A binder for this site on ribosomal-protein-alanine N-acetyltransferase had to solve a mixed chemical problem: covering nonpolar and aromatic side chains on β-strands while accommodating nearby arginines, glutamates and loop backbone. Nothing was measured; all structures and outcomes described here were computed.

Target sequence: MSRCHGNDAKIREASVNDIDEVYLIERLSFHEQEVYPKDLLKFYLSIAPKTFLVAEVGGKIVGYVIAVIRRGYIGHIVSIAVNPSFRGKGFGKLLMIKIEETLKILGCAVLRLEVKKTNIVARNLYLKIGFVEAYEVPNYYFNGCDAIVMFKLLPECRQTLV

Starting binder sequence: MSEEEEEEEEIEEDEAFWPLVMAIMQLGISLEEAKAAARAFIKVLREEFGPEISGDALIRAFRKLAEENPEAAREVLERFRRIAEREAAQ

Structure prediction before any mutation:
């Protein structure tokens, strides 16, 4: 079976030891006032260990995705970023595919995320992999930048049904 | 009239209700089953996304899935029916 092994990336669950590298990627990726502090990253790791994933290449963390499950069926992707030096190589798409697979296995029926209205690259990626733009939220980000709320419907896992 | 009956009537007044019923019937589902599925679909998504999501966006999400994979669309409707039933039983 041919399989996209991408850029030799390994997607795995994060550990406490990854927090410093994840925090660095946060700082490189977002405005200072939007960066998740380390304590928040540790909190997410404690409450959502199965849905805090990192992309690793040669022992280096190059990206991450964090999702939480709400109400038992809403998979809310709260943060995703790729180290700027590793962008354009498909890691963002790989992280999205893996978190979707994970959330589907965990019983989620809907994926949700927010994205900056001006982040055309990310919005186009999400549309391509099946998200739909739902609505805008004014002044969601620091400095009053608007967000687009997007969602994707997830079908059941067929092989586990009787 | 019970609270459940009042809720169903409110959902059926949603701008997305009848377009969703028609789209669901295109999958070969009866009118009454399509109405129940549309109510569950709207209830579940409006609970998460509130009144901010347009009926058009609800319809687009369903049609996109149904056009790409009708079987997956049927599975989503069944999942939403179960979710709505579980929440009503609380």
């Amino acid at each position: 079976m041919s399989r996209c092994h991408g850029n030799d990336a390994k997607i795995r669950e994060a550990s406490v030891n990854d927090i410093d590298e994840v925090y660095l990627i946060e700082r490189l990726s977002f405005h200072e006032q939007e960066v998740y502090p380390k304590d928040l990253l540790k909190f997410y790791l404690s409450i959502a260990p199965k849905t805090f994933l990192v992309a690793e290449v040669g022992g280096k963390i190059v990206g991450y995705v964090i999702a939480v499950i709400r109400r038992g069926y809403i998979g809310h992707i709260v943060s995703i970023a790729v180290n700027p030096s590793f962008r354009g190589k498909g890691f963002g798409k790989l992280l999205m595919i893996k978190i979707e697979e994970t959330l589907k296995i965990l019983g989620c029926a809907v994926l949700r995320l927010e994205v900056k209205k001006t982040n055309i690259v990310a919005r186009n990626l999400y549309l391509k992999i099946g998200f739909v733009e739902a609505y805008e939220v004014p002044n969601y980000y620091f400095n009053g930048c608007d967000a687009i709320v997007m969602f994707k419907l997830l079908p059941e896992c067929r092989q586990t049904l009787v | 009239m019970s609270e459940e009956e009042e809720e169903e009537e409110e959902i059926e007044e949603d701008e997305a209700f009848w377009p969703l019923v028609m789209a669901i019937m295109q999958l070969g589902i009866s009118l009454e089953e399509a109405k129940a599925a549309a109510r569950a679909f709207i209830k579940v998504l409006r609970e998460e996304f509130g009144p901010e999501i347009s009926g058009d966006a609800l319809i687009r999400a369903f049609r996109k899935l149904a056009e790409e994979n009708p079987e997956a669309a049927r599975e989503v409707l069944e999942r939403f029916r179960r979710i709505a039933e579980r929440e009503a039983a609380q």

The starting binder met the target through its third, fourth and fifth helices and the loop following the third. Each trial mutated the best design so far and was compared with it.

Trial 1 combined A61D and E87K. In helix 4, A61 had rested against the target's V132, F151 and L153, while E87 in helix 5 had hydrogen-bonded to the target's Y73. Following these mutations, the binder was predicted to bind far more weakly, and the starting design was kept. No reliable complex emerged. Burying a carboxylate among nonpolar side chains was a plausible cause, although the charge reversal at position 87 may have contributed.

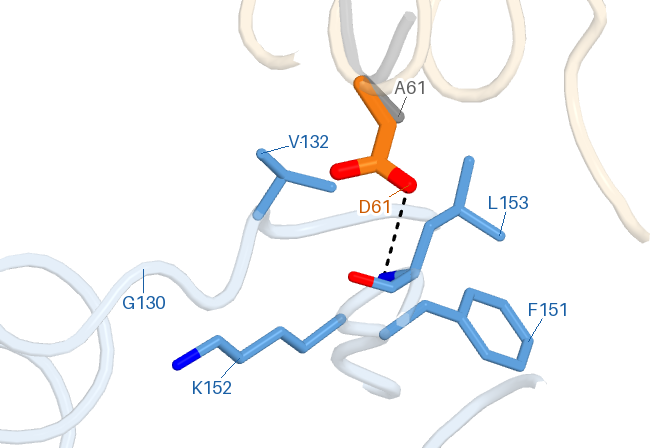
A61D near the target's V132, F151 and L153, with the old side chain in gray, the new one in orange and target residues in blue. Only one of the repeated predictions is pictured each time, with dashes for its possible hydrogen bonds; the text goes by what most predictions agree on, which may be fewer bonds.

Trial 2 introduced V76L in helix 5, where the valine had touched the target's P155. After this mutation, modelled affinity was about level with the starting design, which stayed in place. The leucine lay against the target's L153 instead, and the binder's F80 lost contact with the target's A109. The extra carbon apparently redistributed the packing without improving it.

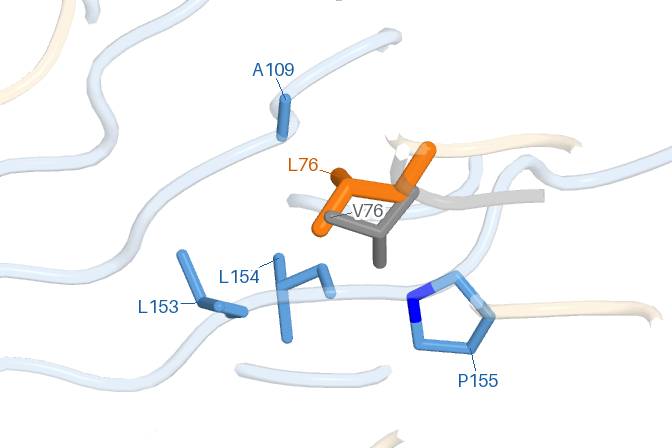
V76L with the target's A109, L153 and P155.

Trial 3 made R79Q, also in helix 5. The arginine had hydrogen-bonded to the target backbone at G107, C108, L154 and P155 and had lain against A109 and E156. R79Q was expected to improve binding, and it was carried forward. Glutamine kept the contacts with A109 and E156 but gave up the backbone hydrogen bonds, so the contacts alone did not explain the gain. Possibly those bonds had not repaid the cost of immobilizing and desolvating a long, charged side chain.

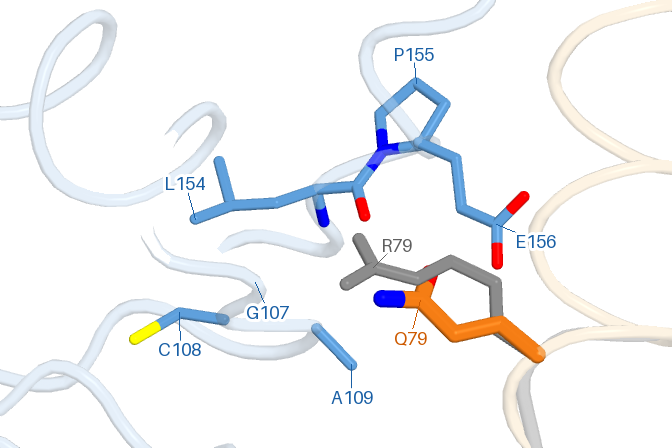
R79Q beside target residues G107 to A109 and L154 to E156.

Trial 4 paired S54T in the loop with E75P in helix 5. S54 had grazed the target's A134, and E75 had only brushed its P155, E156 and R158. With both mutations, predicted binding was much weaker, and neither was retained. T54 had no persistent target contact, and P75 just reached E156. The binder's K64 gained a hydrogen bond to the backbone of target L127, while its V76 lost a contact with target L153. Proline lacks the amide hydrogen that a helix needs, so distortion of helix 5 was a likely, though unisolated, cause.

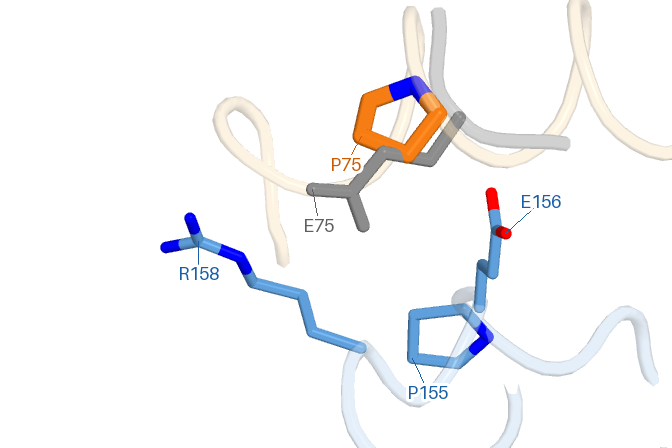
E75P with the target's P155, E156 and R158.

Trial 5 placed V44N in helix 3, where the valine had leaned on the target's Y73. The variant showed a large loss in computed affinity relative to the best design so far and was discarded. The model found no dependable binding arrangement. Asparagine is close to valine in size but polar and poorly suited to helices, which suggested that the tyrosine needed a nonpolar partner, that the helix suffered, or both.

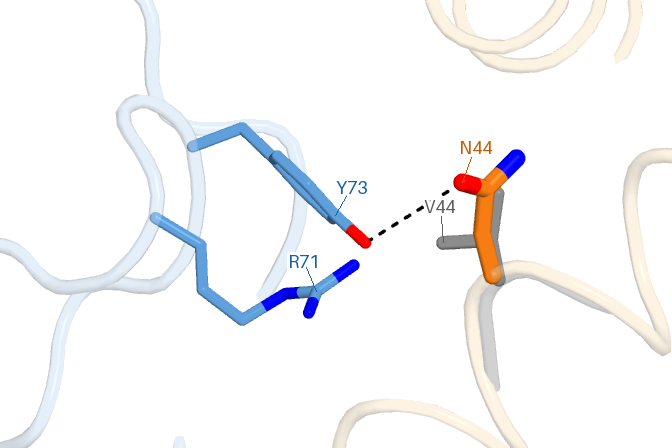
V44N near the target's R71 and Y73.

Trial 6 changed the next residue with L45K. The leucine had been seated against the target's F151 and L153. L45K was expected to weaken binding severely and was not kept. The binder could no longer be placed with confidence. A lysine here would probably have had to shed its water against hydrocarbon side chains that could not compensate its charge.

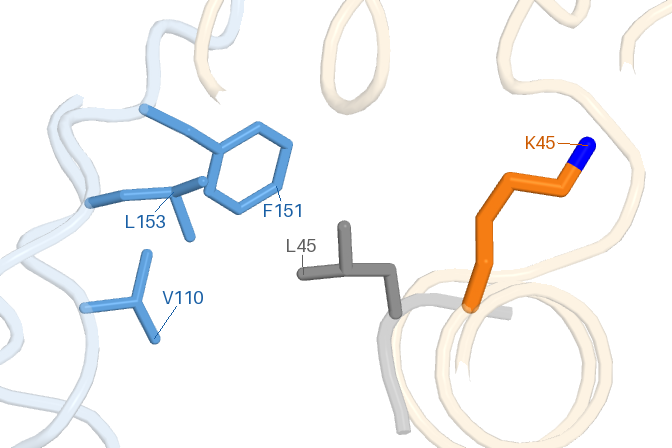
L45K with the target's V110, F151 and L153.

Trial 7 introduced L45F, replacing the same leucine and its contacts with target F151 and L153. Following this mutation, the binder was predicted to bind far more weakly, so leucine remained. Again no credible complex formed. Taken with the lysine result, this implied that nonpolar character was insufficient and that shape also mattered, a rigid ring perhaps being too bulky for the space.

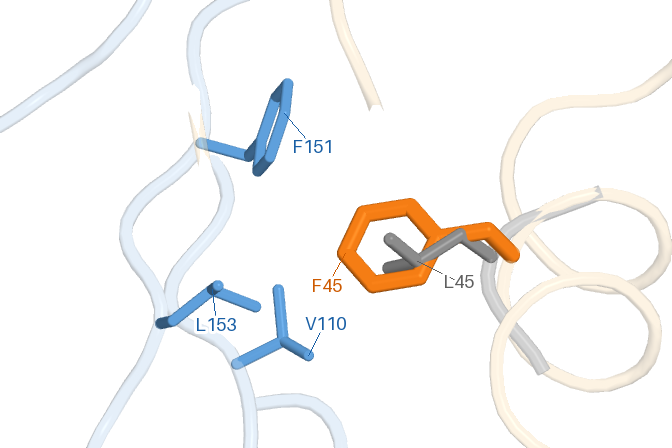
L45F with the target's V110, F151 and L153.

Trial 8 combined F41W and F49I in helix 3. F41 had touched the target's L153, and F49 had spread across its V110, R112, Y135, V149 and F151. After these mutations, modelled affinity fell far below that of the best design so far, and the pair was dropped. The binding geometry became uncertain. Isoleucine may have underfilled the broad site of F49, or tryptophan may have crowded position 41; the trial could not distinguish these.

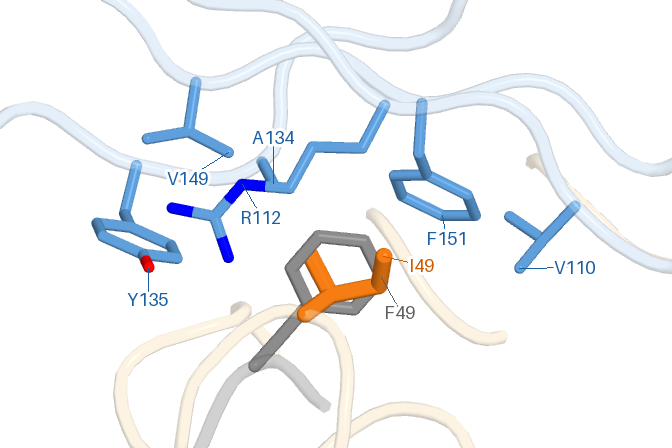
F49I among the target's V110, R112, Y135, V149 and F151.

Trial 9 made F49Q and E52R, replacing that same phenylalanine and a loop glutamate that had rested on the target's Y135. The pair was expected to weaken binding greatly and was set aside. No well-defined complex remained. Both substitutions at position 49 had removed the aromatic ring, consistent with a need for a large, flat side chain, but each had come with a second mutation.

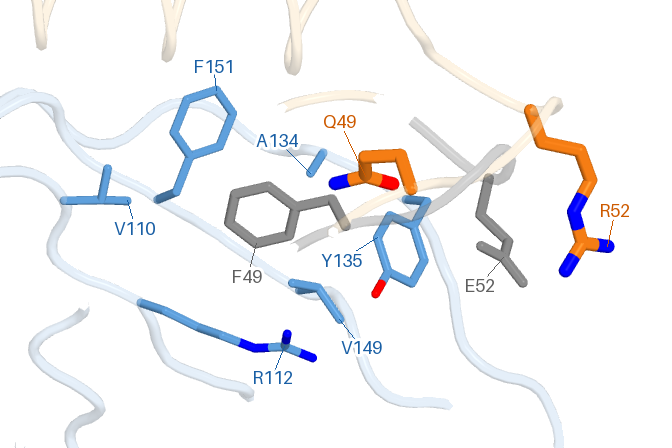
F49Q and E52R, laid onto the earlier design's pose, with the target's V110, R112, Y135, V149 and F151.

Trial 10 introduced R60E in helix 4, where the arginine had hydrogen-bonded to the backbone of the target's E133. With this mutation, the binder was predicted to bind about as strongly as before, and R60 was kept. The glutamate lost the hydrogen bond and lay against the target's V132. Tolerance of a charge reversal suggested a partly exposed position whose hydrogen bond was dispensable.

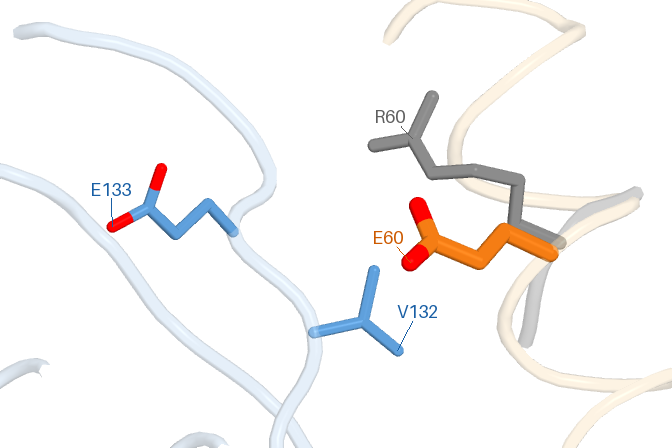
R60E beside the target's V132 and E133.

Trial 11 paired E48R with E75M. In helix 3, E48 had formed salt bridges with the target's R70 and R112 and touched its I74; E75 had only skimmed target P155, E156 and R158. The variant showed a steep drop in computed affinity and was not carried forward. Its position on the target could not be established. Repulsion between the new arginine and the target's arginines was the most natural explanation, although E75M was not tested alone.

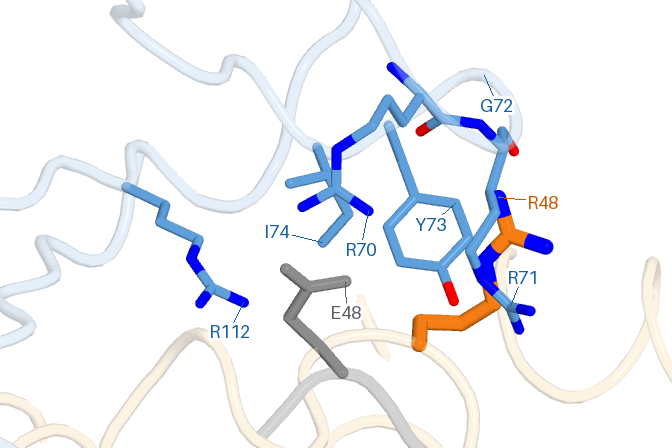
E48R, laid onto the earlier design's pose, near the target's R70, R71, I74 and R112.

Trial 12 combined F41I and I53Y. F41 had contacted the target's L153, and I53, in the loop, had nestled against its A134 and F151. These mutations were expected to weaken binding sharply, and both were discarded. The model gave no trustworthy complex. Tyrosine may have been too large for position 53, and isoleucine may have packed less well than the ring at position 41.

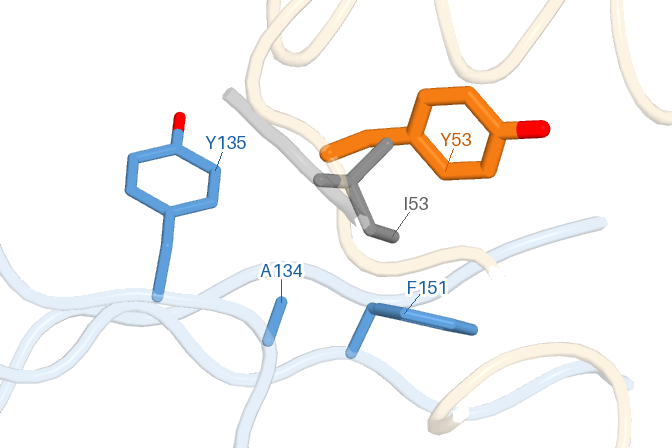
I53Y with the target's A134, Y135 and F151.

Trial 13 made F62Y and K64Q in helix 4. F62 had been in marginal contact with the target's L153, and K64 had lain against its G130. Following these mutations, the binder was predicted to bind more strongly and became the best design so far. Y62 remained at the fringe of L153, whereas Q64 hydrogen-bonded to the backbone of G130. A neutral amide suits exposed backbone and may have helped, but the gain belonged to the pair.

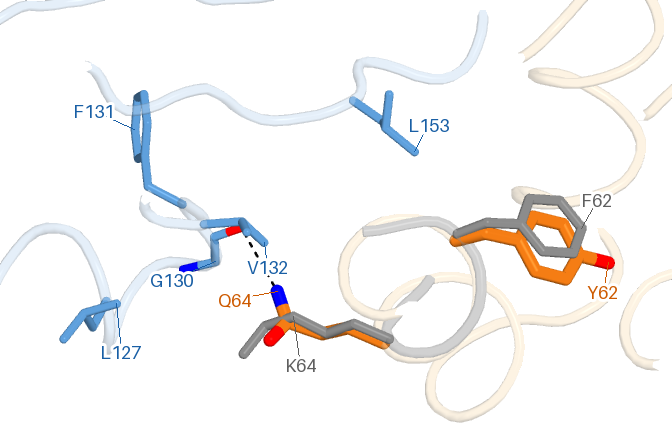
K64Q and F62Y with the target's G130, V132 and L153.

Trial 14 reversed charges in helix 5 with R82E and E87R. R82 had formed a salt bridge with the target's E156, and E87 had rested against its Y73. Afterward, modelled affinity was lower than that of the best design so far, which was retained. E82 now sat near target E156, and R87 near target R71. These like-charge pairings probably outweighed new hydrogen bonds involving the backbone, from binder E47 to target R71 and from binder Q79 to target L154.

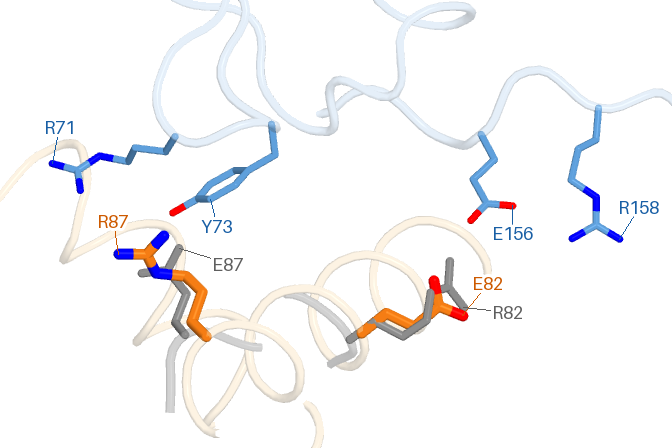
R82E and E87R with the target's R71, Y73 and E156.

Trial 15 combined Q26R in helix 2 with L65Q in helix 4. Q26 had made no lasting target contact, and L65 had pressed against the target's L153. The pair was expected to weaken binding and was not adopted. R26 stayed clear of the target, while Q65 touched both L153 and P155. Despite that wider reach, a polar amide was probably a poorer partner for these nonpolar residues, although an indirect effect of Q26R remained possible.

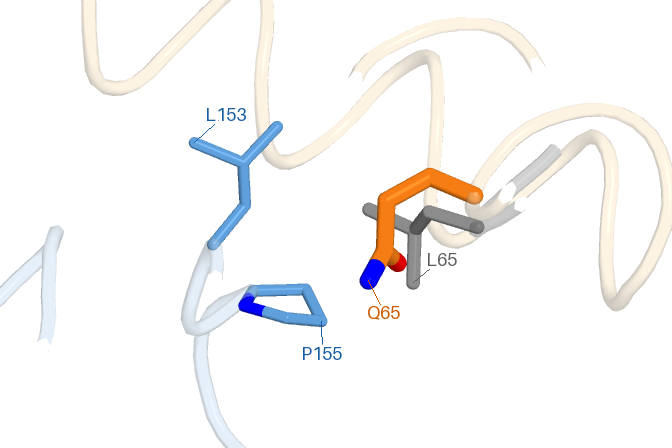
L65Q beside the target's L153 and P155.

Trial 16 altered the loop with I53M and S54F. I53 had sat against the target's A134 and F151, with S54 at the edge of A134. With these mutations, predicted binding was far weaker, and the loop was left as it had been. M53 only grazed A134, while F54 and the binder's A57 took over contact with A134 and F151. The binder's F49 gained a backbone hydrogen bond with target Y135, but its L45 lost target F151 and L153, and its E52 lost Y135. The new ring appeared to have shifted the interface at the expense of established packing.

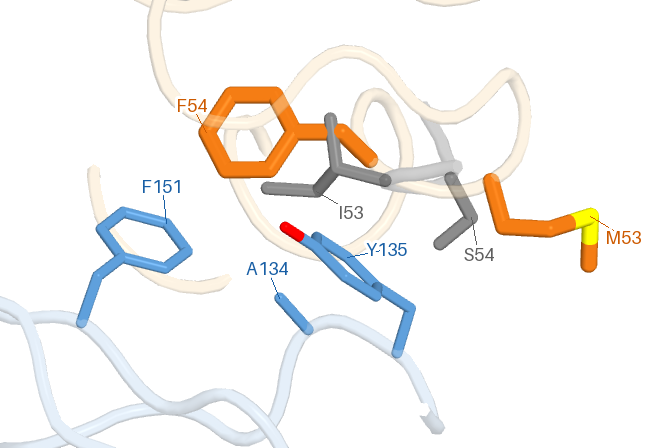
I53M and S54F with the target's A134, Y135 and F151.

Trial 17 paired A36K in helix 3 with E52Q in the loop. A36 had no regular target contact, and E52 had lain on the target's Y135. The variant showed a gain in computed affinity, and both mutations were carried forward. K36 stayed off the target and Q52 still lay on Y135, so the contacts did not account for the gain. Removing a negative charge near the target's E136 may have helped, as may a change within the binder itself.

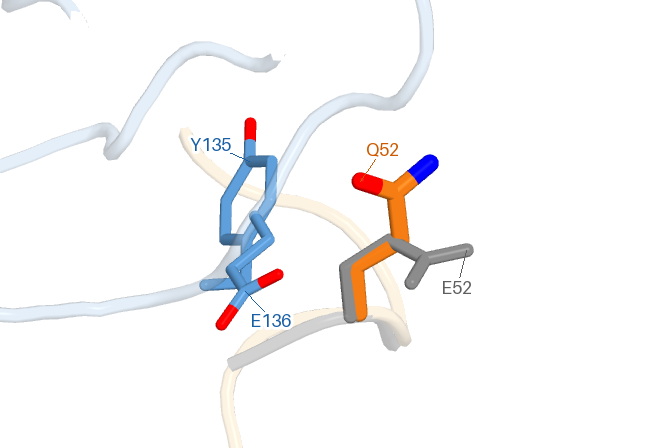
E52Q near the target's Y135 and E136.

Trial 18 combined W18E in helix 2 with E75D in helix 5. W18 had not consistently touched the target, and E75 had made only glancing contact with target P155, E156 and R158. These mutations were expected to improve binding, and both were kept. E18 remained away from the interface, while D75 settled against R158 and formed a salt bridge with it. The shorter side chain may have positioned its carboxylate better, although a contribution from W18E could not be excluded.

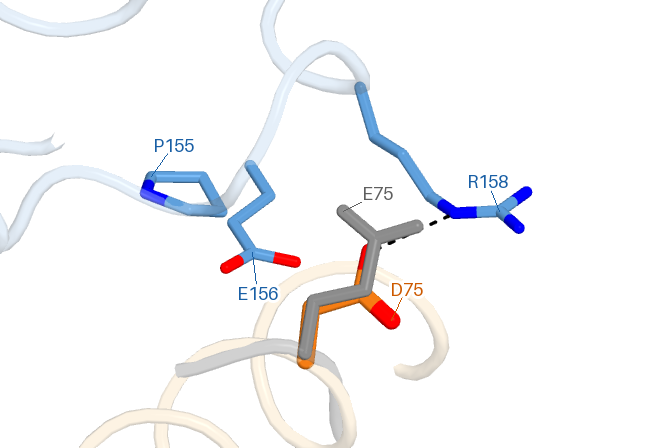
E75D with the target's P155, E156 and R158.

The design from trial 18 was the best overall, carrying W18E, A36K, E52Q, F62Y, K64Q, E75D and R79Q. Its interface was modelled with confidence, and it was predicted to bind far better than the starting design.

Final binder sequence: MSEEEEEEEEIEEDEAFEPLVMAIMQLGISLEEAKKAARAFIKVLREEFGPQISGDALIRAYRQLAEENPEAARDVLEQFRRIAEREAAQ

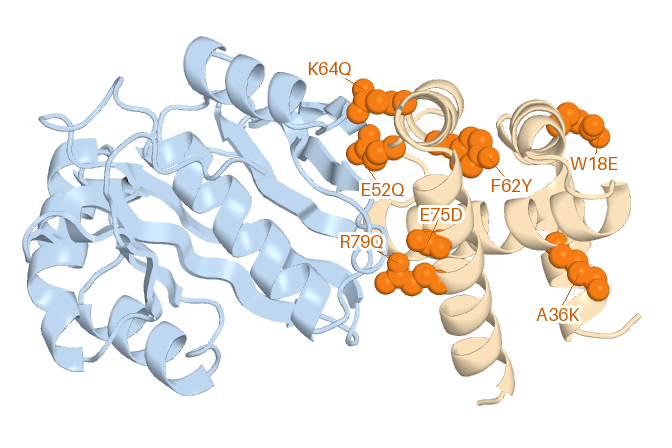
The whole final complex, with the target in pale blue, the binder in pale orange and side chains that differ from the start as orange spheres.

The predictions favored a closely fitted nonpolar center over the target's V110, V132, F151 and L153, supplied by binder F41, L45, F49, I53, A61, L65 and F80, with V44 against target Y73. Single mutations gave the clearest support for leucine at 45 and valine at 44. Paired mutations were consistent with needing an aromatic ring at 49, a small uncharged residue at 61 and aliphatic residues at 53 and 65.

Around that center, the predictions favored complementary charges: binder E48 against target R70, R71 and R112, binder D75 against target R158, and binder R82 against target E156. Neutral glutamine suited position 79 and accompanied gains at 52 and 64, while positions 60 and 76 tolerated the changes tried. The features to avoid, by these predictions, were polar groups or extra bulk in the nonpolar center, a large ring at loop position 54, proline within helix 5, and like charges facing each other across the interface.